# Reading an antibody interface with a sigma factor

The target is a sigma-70 family RNA polymerase sigma factor from Chitinophaga, or possibly one domain of it. Its site spans helices and loops that mix charged, aromatic and aliphatic side chains.

Target sequence: MDNLKHFKDENALWSAIKDGDAAAFKELYEAYADVLYRYGLRYLKDEDTIKDCIHDLFVDLHRYSRNLSDTVNIRFYLLGAFRRRLHEASKKAAAWKAGVDPEMEFLIEYDTQHLKIADEEQQQTMQQLAVALRQLPARQKEVIYLRYNAELSYEEIASVMKITVPTCRTLAYRAFQQLREQLKQVPVYYLAAVLLALLK

Starting antibody Fv: VH: EVQLVQSGAEVKKPGSSVKVSCKASGGTSSNYAISWVRQAPGQGLEWMGAIFRILGTTNYAQKFQGRVTITADESTSTAYMELSSLRSEDTAVYYCARNSPSEADRLYWGQGTLVTVSS VL: NFMLTQPHSVSESPGKTVTISCTRSSGSDGGFLVQWYQQRPGSAPTTVIYEDDKRPSGVPDRFSGSIDSSSNSASLTISGLKTEDEADYYCQSFDELTPDMVFGGGTKLTVL

Computed backbone of the complex, before any changes:
Amino acid sequence: MDNLKHFKDENALWSAIKDGDAAAFKELYEAYADVLYRYGLRYLKDEDTIKDCIHDLFVDLHRYSRNLSDTVNIRFYLLGAFRRRLHEASKKAAAWKAGVDPEMEFLIEYDTQHLKIADEEQQQTMQQLAVALRQLPARQKEVIYLRYNAELSYEEIASVMKITVPTCRTLAYRAFQQLREQLKQVPVYYLAAVLLALLK
Amino acid sequence: EVQLVQSGAEVKKPGSSVKVSCKASGGTSSNYAISWVRQAPGQGLEWMGAIFRILGTTNYAQKFQGRVTITADESTSTAYMELSSLRSEDTAVYYCARNSPSEADRLYWGQGTLVTVSS
Amino acid sequence: NFMLTQPHSVSESPGKTVTISCTRSSGSDGGFLVQWYQQRPGSAPTTVIYEDDKRPSGVPDRFSGSIDSSSNSASLTISGLKTEDEADYYCQSFDELTPDMVFGGGTKLTVL
């Protein structure tokens, strides 16, 4: 996050947030709202609920700013807090209908409009990758998304998803193993590079 | 099956740039990447960066970010690595390496290009 | 990011078996593929193992690779050691966050 307009770095921004600085909150929202919104679309199709969750997150952040802990990674903090709110919104909807705690689906969608696909072999490779990504179990999809879209370490992903670091590594390993099985002709570093480009 | 032929040795002055070429023959798959790896005298292998054919995407090692540019010319099957602001510690053999069309994580290596940076 | 650690040197007599280890640093992802390269003095590296345990055509079957996921390590084993096997050996894998290649520091194999 290097598009900060009024603050030297993320530490200065977070310090101002803790002090209740209105300009800091505006800049934080402008810097992170899109990241949060795109993450929300992985969980819910209801855009109004996603926007409400983002709004409520920032309201609570402002209201309780003096109680905020120091953090090293603002993105990790916001994604963790936002994930909790998305989960509660999903539970509320499910509890109204069925009285049970639903399993959350994780939806991978990618922007192909910016891809420069040079030839037919590359098109087939991208199509195969799209199919393979959709077939991944939900937790594996989420680890891959957080790794390549949000660029979090496995330690940060584990904290966001409320799982152990070894579990997070196992999910990533299984995801890549399944992708490699379906895409045996593609080297692993090529696959990682495509995921970085595709999931942004 | 794939052969990589690199440009000849070069002697450069500090502060200048060098551009090394790597021409591939054989193999027609578009699912390839070209990595550049250097080796200073008596030292180990050091990855510099790679170009991935799909989308023209490049990735550079942090150490070289801002000094290295990797490009490819598909019409000539040639990749290039340009290193700017040369220093004496950039004296090394520079290799290109490409994945195999049929054994995707197997690398084929060029013969190496010695770049000597001296006053 | 992570590091690959190899012993600096190993030595063994002709006809014997040598094993070269490659260990990822703690806190890193151990799930990605490992390659092994041989480099004789004055020559470019050549692949002797790829995808953990696969041999390219032309590489003798006395070269083998293995993975120990529990210790986050890989091994290159050379049986029936020959004087021509005297070389530097590098392991290679990929970074946790990016598709960057990561090389081990290299191991000098001496055949006595």

Every structure and outcome here is a computed prediction, with no binding measured. Numbering is sequential along each chain.

## Mutant 1

Problem: How do light-chain Ser28→Gly (CDR-L1) and Leu97→Val (CDR-L3) compare with the start?

Solution: The prediction is about level, so the start remains the running best. Light-chain position 28 loses its backbone hydrogen bond to target Arg169. Leucine rested against target Arg147, whereas the shorter valine only grazes Arg147 and Leu196. Neither original contact appears essential here.

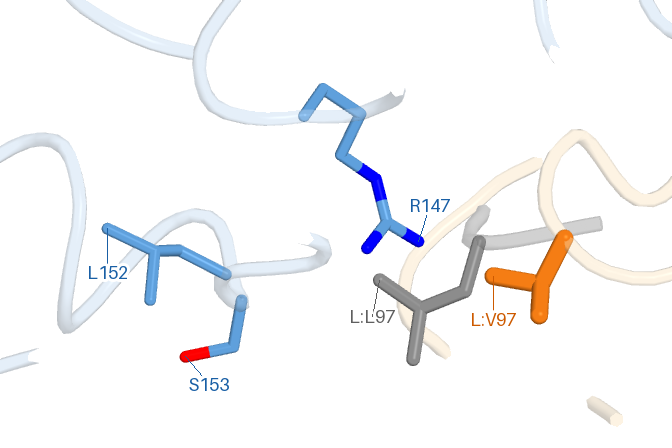
Light-chain Leu97→Val, old side chain gray and new orange, with target Arg147, Leu152 and Ser153 in blue. In every panel, a dashed line is a polar contact in that particular model; the description keeps to bonds found in a majority of the models.

## Mutant 2

Problem: What follows from light-chain Gly31→Met (CDR-L1) and Leu97→Glu (CDR-L3)?

Solution: Predicted binding hardly changes, and neither mutation is kept. Methionine, like glycine, finds no stable partner. Glutamate lies against target Arg147 as leucine did, forming no salt bridge despite its charge. Light-chain contacts with target Arg169 and Tyr154 disappear.

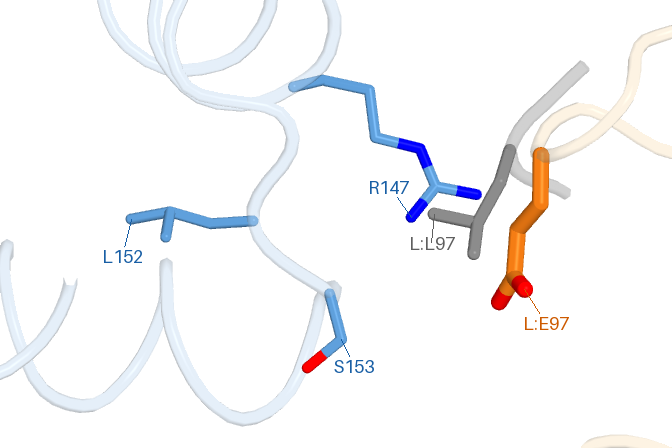
Light-chain Leu97→Glu with target Arg147, Leu152 and Ser153.

## Mutant 3

Problem: What do light-chain Phe32→Ser (CDR-L1) and Asp95→Phe (CDR-L3) do?

Solution: They bring a predicted gain, and both enter the running best. Serine gives up the ring's contact with target Phe176, while light-chain position 95 has no lasting contact before or after. The antibody shifts: heavy-chain Asn99 and Pro101 meet target Tyr189 and Pro187 respectively, light-chain Leu97's backbone hydrogen-bonds to target Tyr148, and heavy-chain Ala104 loses its packing. This repositioning may explain the gain, but neither mutation can be credited alone.

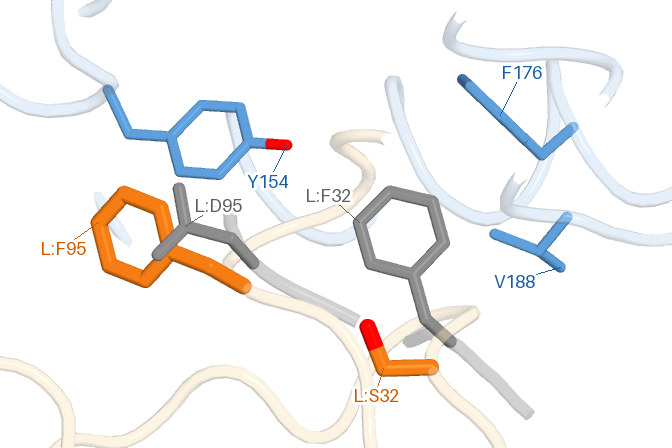
Light-chain Phe32→Ser and Asp95→Phe with target Tyr154, Phe176 and Val188.

## Mutant 4

Problem: How do heavy-chain Asn31→Leu (CDR-H1) and Ala104→Tyr (CDR-H3) fare?

Solution: The result is a predicted loss, and both are dropped. Leucine touches target Thr125 and Tyr190 but cannot make asparagine's hydrogen bonds to them. Tyrosine adds packing along target Gln185, Val186 and Pro187, while a hydrogen bond and salt bridge to target Asp119 vanish elsewhere. The polar losses may outweigh the added packing.

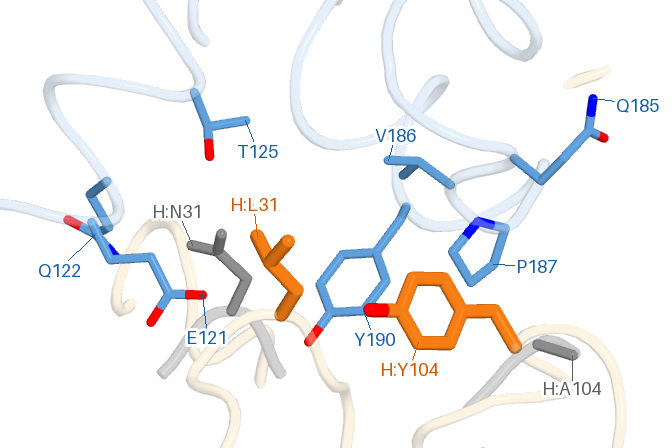
Heavy-chain Asn31→Leu and Ala104→Tyr with target Thr125, Gln185, Pro187 and Tyr190.

## Mutant 5

Problem: What happens with heavy-chain Phe52→Leu (CDR-H2) and light-chain Leu97→Phe (CDR-L3)?

Solution: A predicted loss leaves the running best in place. Heavy-chain Leu52 retains target Tyr190 and Ala193 but loses Tyr189. Light-chain Phe97 keeps leucine's contacts and adds target Tyr154 and Tyr173, while light-chain Glu96 approaches the similarly charged target Glu155. Lost aromatic packing or repulsion could be responsible.

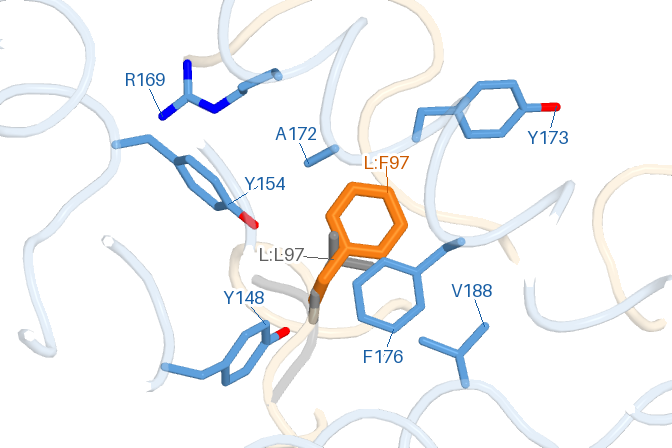
Light-chain Leu97→Phe with target Tyr148, Tyr154, Tyr173 and Phe176.

## Mutant 6

Problem: What is the effect of light-chain Gly30→Ser (CDR-L1) and Phe94→Asn (CDR-L3)?

Solution: The prediction holds steady, and neither is adopted. Serine sits more firmly against target Tyr173 than glycine did, while asparagine largely surrenders phenylalanine's contact with target Tyr189. These effects may cancel, or both may be small.

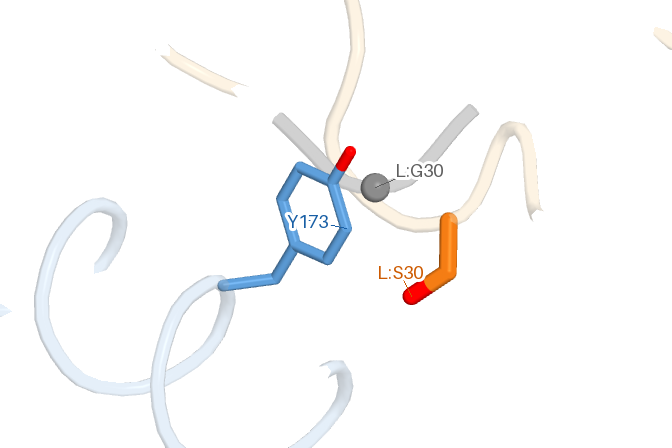
Light-chain Gly30→Ser with target Tyr173.

## Mutant 7

Problem: How does heavy-chain Asp105→Gly (CDR-H3) compare?

Solution: It roughly ties the running best in predicted binding and is set aside. Removing the side chain leaves little contact with target Pro187. Heavy-chain Asn99 and Pro101 also lose packing, but neighbouring Ala104 settles against target Gln185, Val186 and Pro187, perhaps compensating.

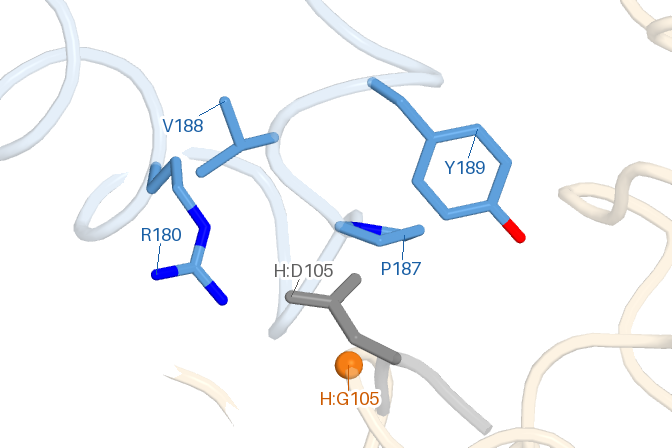
Heavy-chain Asp105→Gly with target Arg180, Pro187, Val188 and Tyr189.

## Mutant 8

Problem: What comes of heavy-chain Asn31→Lys and Tyr32→Phe, both in CDR-H1?

Solution: Neither gain nor loss is predicted, so the running best stands. The longer lysine trades hydrogen bonds with target Thr125 and Tyr190 for one to the backbone of target Leu183. Either ring at heavy-chain position 32 only brushes target Tyr190. Unlike leucine, lysine still hydrogen-bonds, which may explain its tolerance.

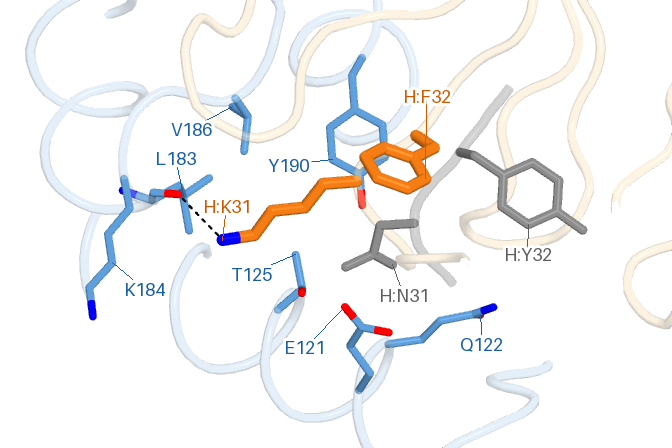
Heavy-chain Asn31→Lys and Tyr32→Phe with target Thr125, Leu183 and Tyr190.

## Mutant 9

Problem: What does heavy-chain Asp105→Asn (CDR-H3) do?

Solution: Modelled binding stays similar, and the mutation is not kept. The neutral amide preserves packing with target Pro187 and adds a hydrogen bond to target Val188's backbone, while heavy-chain Pro101 loses contact. Together with the glycine mutant, this suggests the charge is dispensable in this pose.

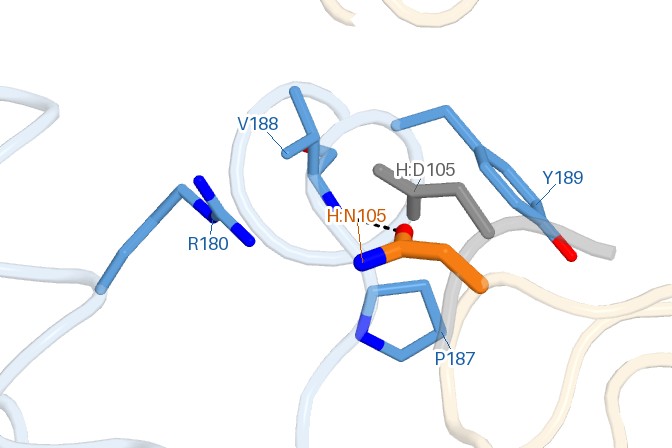
Heavy-chain Asp105→Asn with target Arg180, Pro187, Val188 and Tyr189.

## Mutant 10

Problem: How does heavy-chain Leu55→Phe (CDR-H2) fare?

Solution: With no clear predicted change, leucine stays. The ring exchanges target Ala197 for Leu115 and Met126. Meanwhile, heavy-chain Ile54 leaves that methionine, and heavy-chain Ser30 loses backbone hydrogen bonds to target Glu121 and Gln122. Contacts seem merely redistributed.

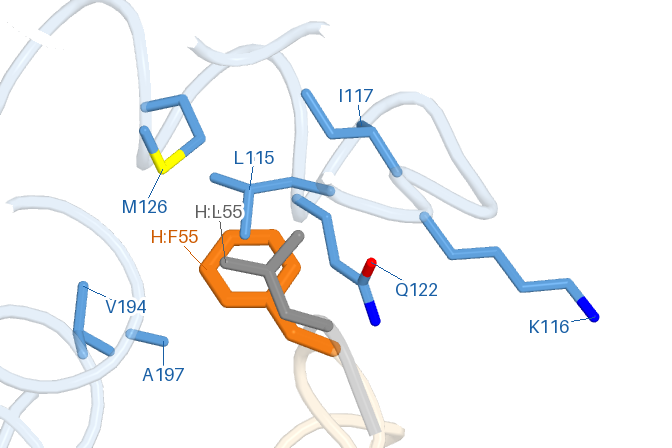
Heavy-chain Leu55→Phe with target Leu115, Met126 and Ala197.

## Mutant 11

Problem: What follows from heavy-chain Leu55→Trp (CDR-H2) and light-chain Leu97→Phe (CDR-L3)?

Solution: This pair shows a predicted loss and is discarded. Tryptophan keeps target Ala197 and adds Leu115, Lys116 and Met126. Phenylalanine trades target Ala172 for Tyr154 and Val188, and light-chain Pro99 leaves target Ala192. The contacts offer no clear explanation. Both mutants with light-chain Phe97 lose ground, though neither isolates it.

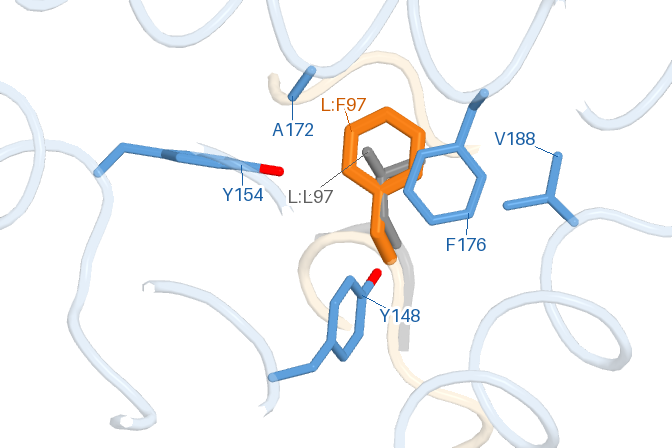
Light-chain Leu97→Phe with target Tyr154, Ala172, Phe176 and Val188.

## Mutant 12

Problem: What about heavy-chain Phe52→Met (CDR-H2) with light-chain Leu97→Asn (CDR-L3)?

Solution: A loss is predicted, and the running best is unchanged. Methionine, like leucine earlier, misses target Tyr189. Asparagine gives up the backbone hydrogen bond to target Tyr148 and nonpolar packing with Ala172 and Phe176, leaving only glancing contacts. Either mutation could account for the decline.

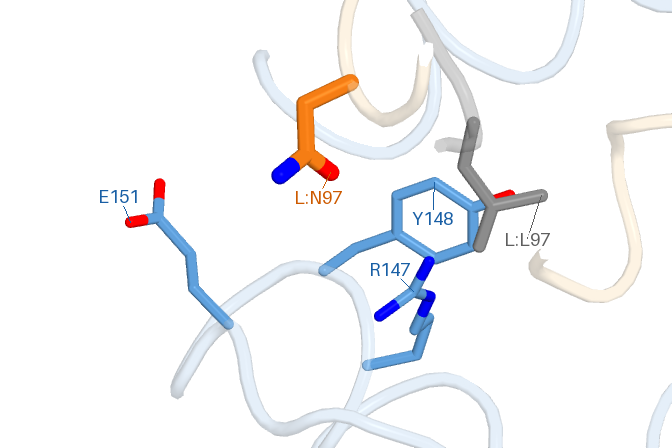
Light-chain Leu97→Asn, with the old binder superimposed on the new pose, and target Arg147, Tyr148 and Glu151.

## Mutant 13

Problem: How do heavy-chain Ile54→Asn (CDR-H2) and light-chain Pro99→Leu (CDR-L3) compare?

Solution: A predicted gain carries both into the running best. Asparagine leaves target Thr125, Met126 and Tyr190 to lie against polar Asp119 and Gln122, its backbone hydrogen-bonding to the latter. Leucine keeps proline's contacts with target Ala192, Ala193 and Leu196, adding packing and a backbone hydrogen bond to Tyr189. Its backbone NH, which proline lacks, may help. However, the pose also shifts, and neither mutation is tested alone.

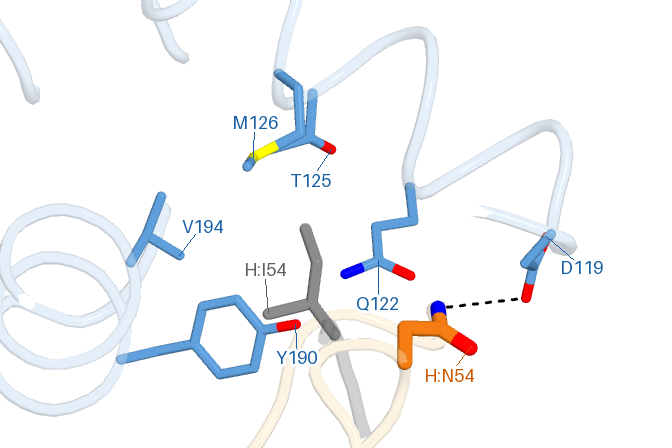
Heavy-chain Ile54→Asn with target Asp119, Gln122, Met126 and Tyr190.

## Mutant 14

Problem: What is the effect of heavy-chain Ala104→Pro (CDR-H3)?

Solution: The prediction barely moves, so alanine remains. Proline fits against target Gln185 and Pro187, which alanine only skimmed. Elsewhere, heavy-chain Asn31 gains a hydrogen bond to target Glu121 and heavy-chain Asn54 loses its bond to target Gln122, apparently an even trade overall.

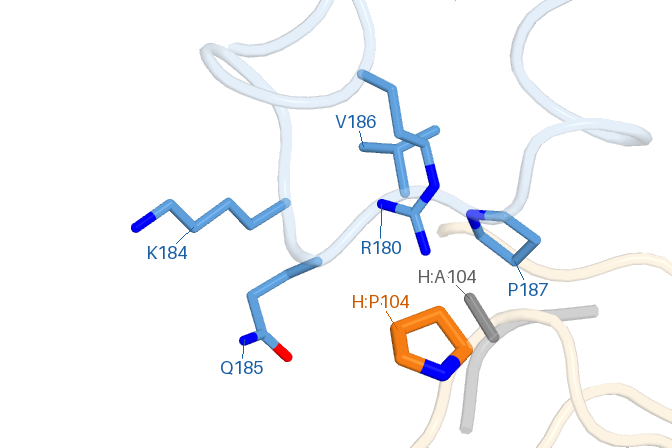
Heavy-chain Ala104→Pro with target Arg180, Gln185, Val186 and Pro187.

## Mutant 15

Problem: What does light-chain Leu33→Phe (CDR-L1) do?

Solution: It yields a predicted gain and joins the running best. The ring keeps leucine's contact with target Val188 and reaches Tyr173 and Phe176. Light-chain Asp52 also hydrogen-bonds to target Tyr173, and light-chain Gly30's backbone to target Arg169. This mutation earns the credit alone, plausibly because a larger, flat side chain suits the aromatic patch.

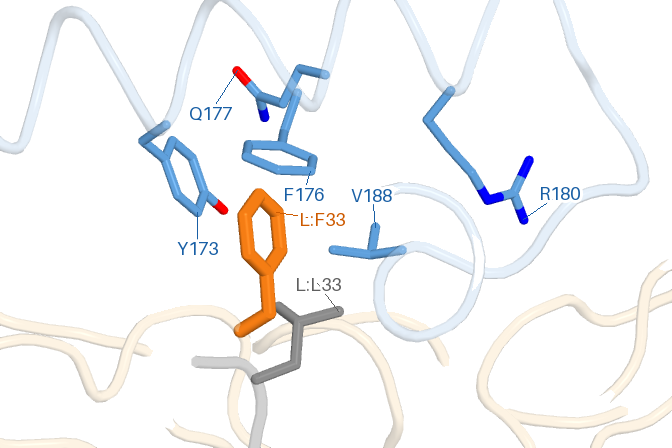
Light-chain Leu33→Phe with target Tyr173, Phe176 and Val188.

## What this target wants

Overall best design: VH: EVQLVQSGAEVKKPGSSVKVSCKASGGTSSNYAISWVRQAPGQGLEWMGAIFRNLGTTNYAQKFQGRVTITADESTSTAYMELSSLRSEDTAVYYCARNSPSEADRLYWGQGTLVTVSS VL: NFMLTQPHSVSESPGKTVTISCTRSSGSDGGSFVQWYQQRPGSAPTTVIYEDDKRPSGVPDRFSGSIDSSSNSASLTISGLKTEDEADYYCQSFFELTLDMVFGGGTKLTVL

Mutant 15 combines heavy-chain Ile54→Asn with light-chain Phe32→Ser, Leu33→Phe, Asp95→Phe and Pro99→Leu. Its predicted gain over the start is large, and its modelled interface is moderately confident.

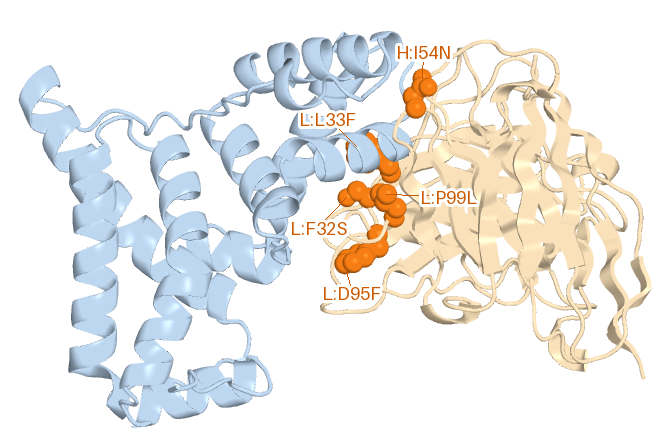
The final complex, target pale blue and binder pale orange, with side chains that differ from the start as orange spheres.

The predictions favor nonpolar coverage of target Val188, Tyr189, Tyr190 and Ala193, supplied by heavy-chain Phe52 and Leu55 and light-chain Phe94 and Leu99. The clearest single preference is phenylalanine at light-chain position 33, facing target Tyr173 and Phe176. Light-chain Ser32 with Phe95, and heavy-chain Asn54 with light-chain Leu99, are supported only as pairs.

Around this core, the favored model uses polar partners. Heavy-chain Asn31 hydrogen-bonds to target Thr125, light-chain Asp29 and Glu96 form salt bridges with target Arg147, and light-chain Glu51 pairs with target Arg180. Heavy-chain position 105 tolerates losing its charge in the pose tested.

The predictions caution against replacing heavy-chain Phe52 with leucine or methionine, or placing phenylalanine or asparagine at light-chain position 97, although this evidence comes from double mutants. They also disfavor heavy-chain Leu31 combined with Tyr104, and show no benefit from larger rings at heavy-chain position 55.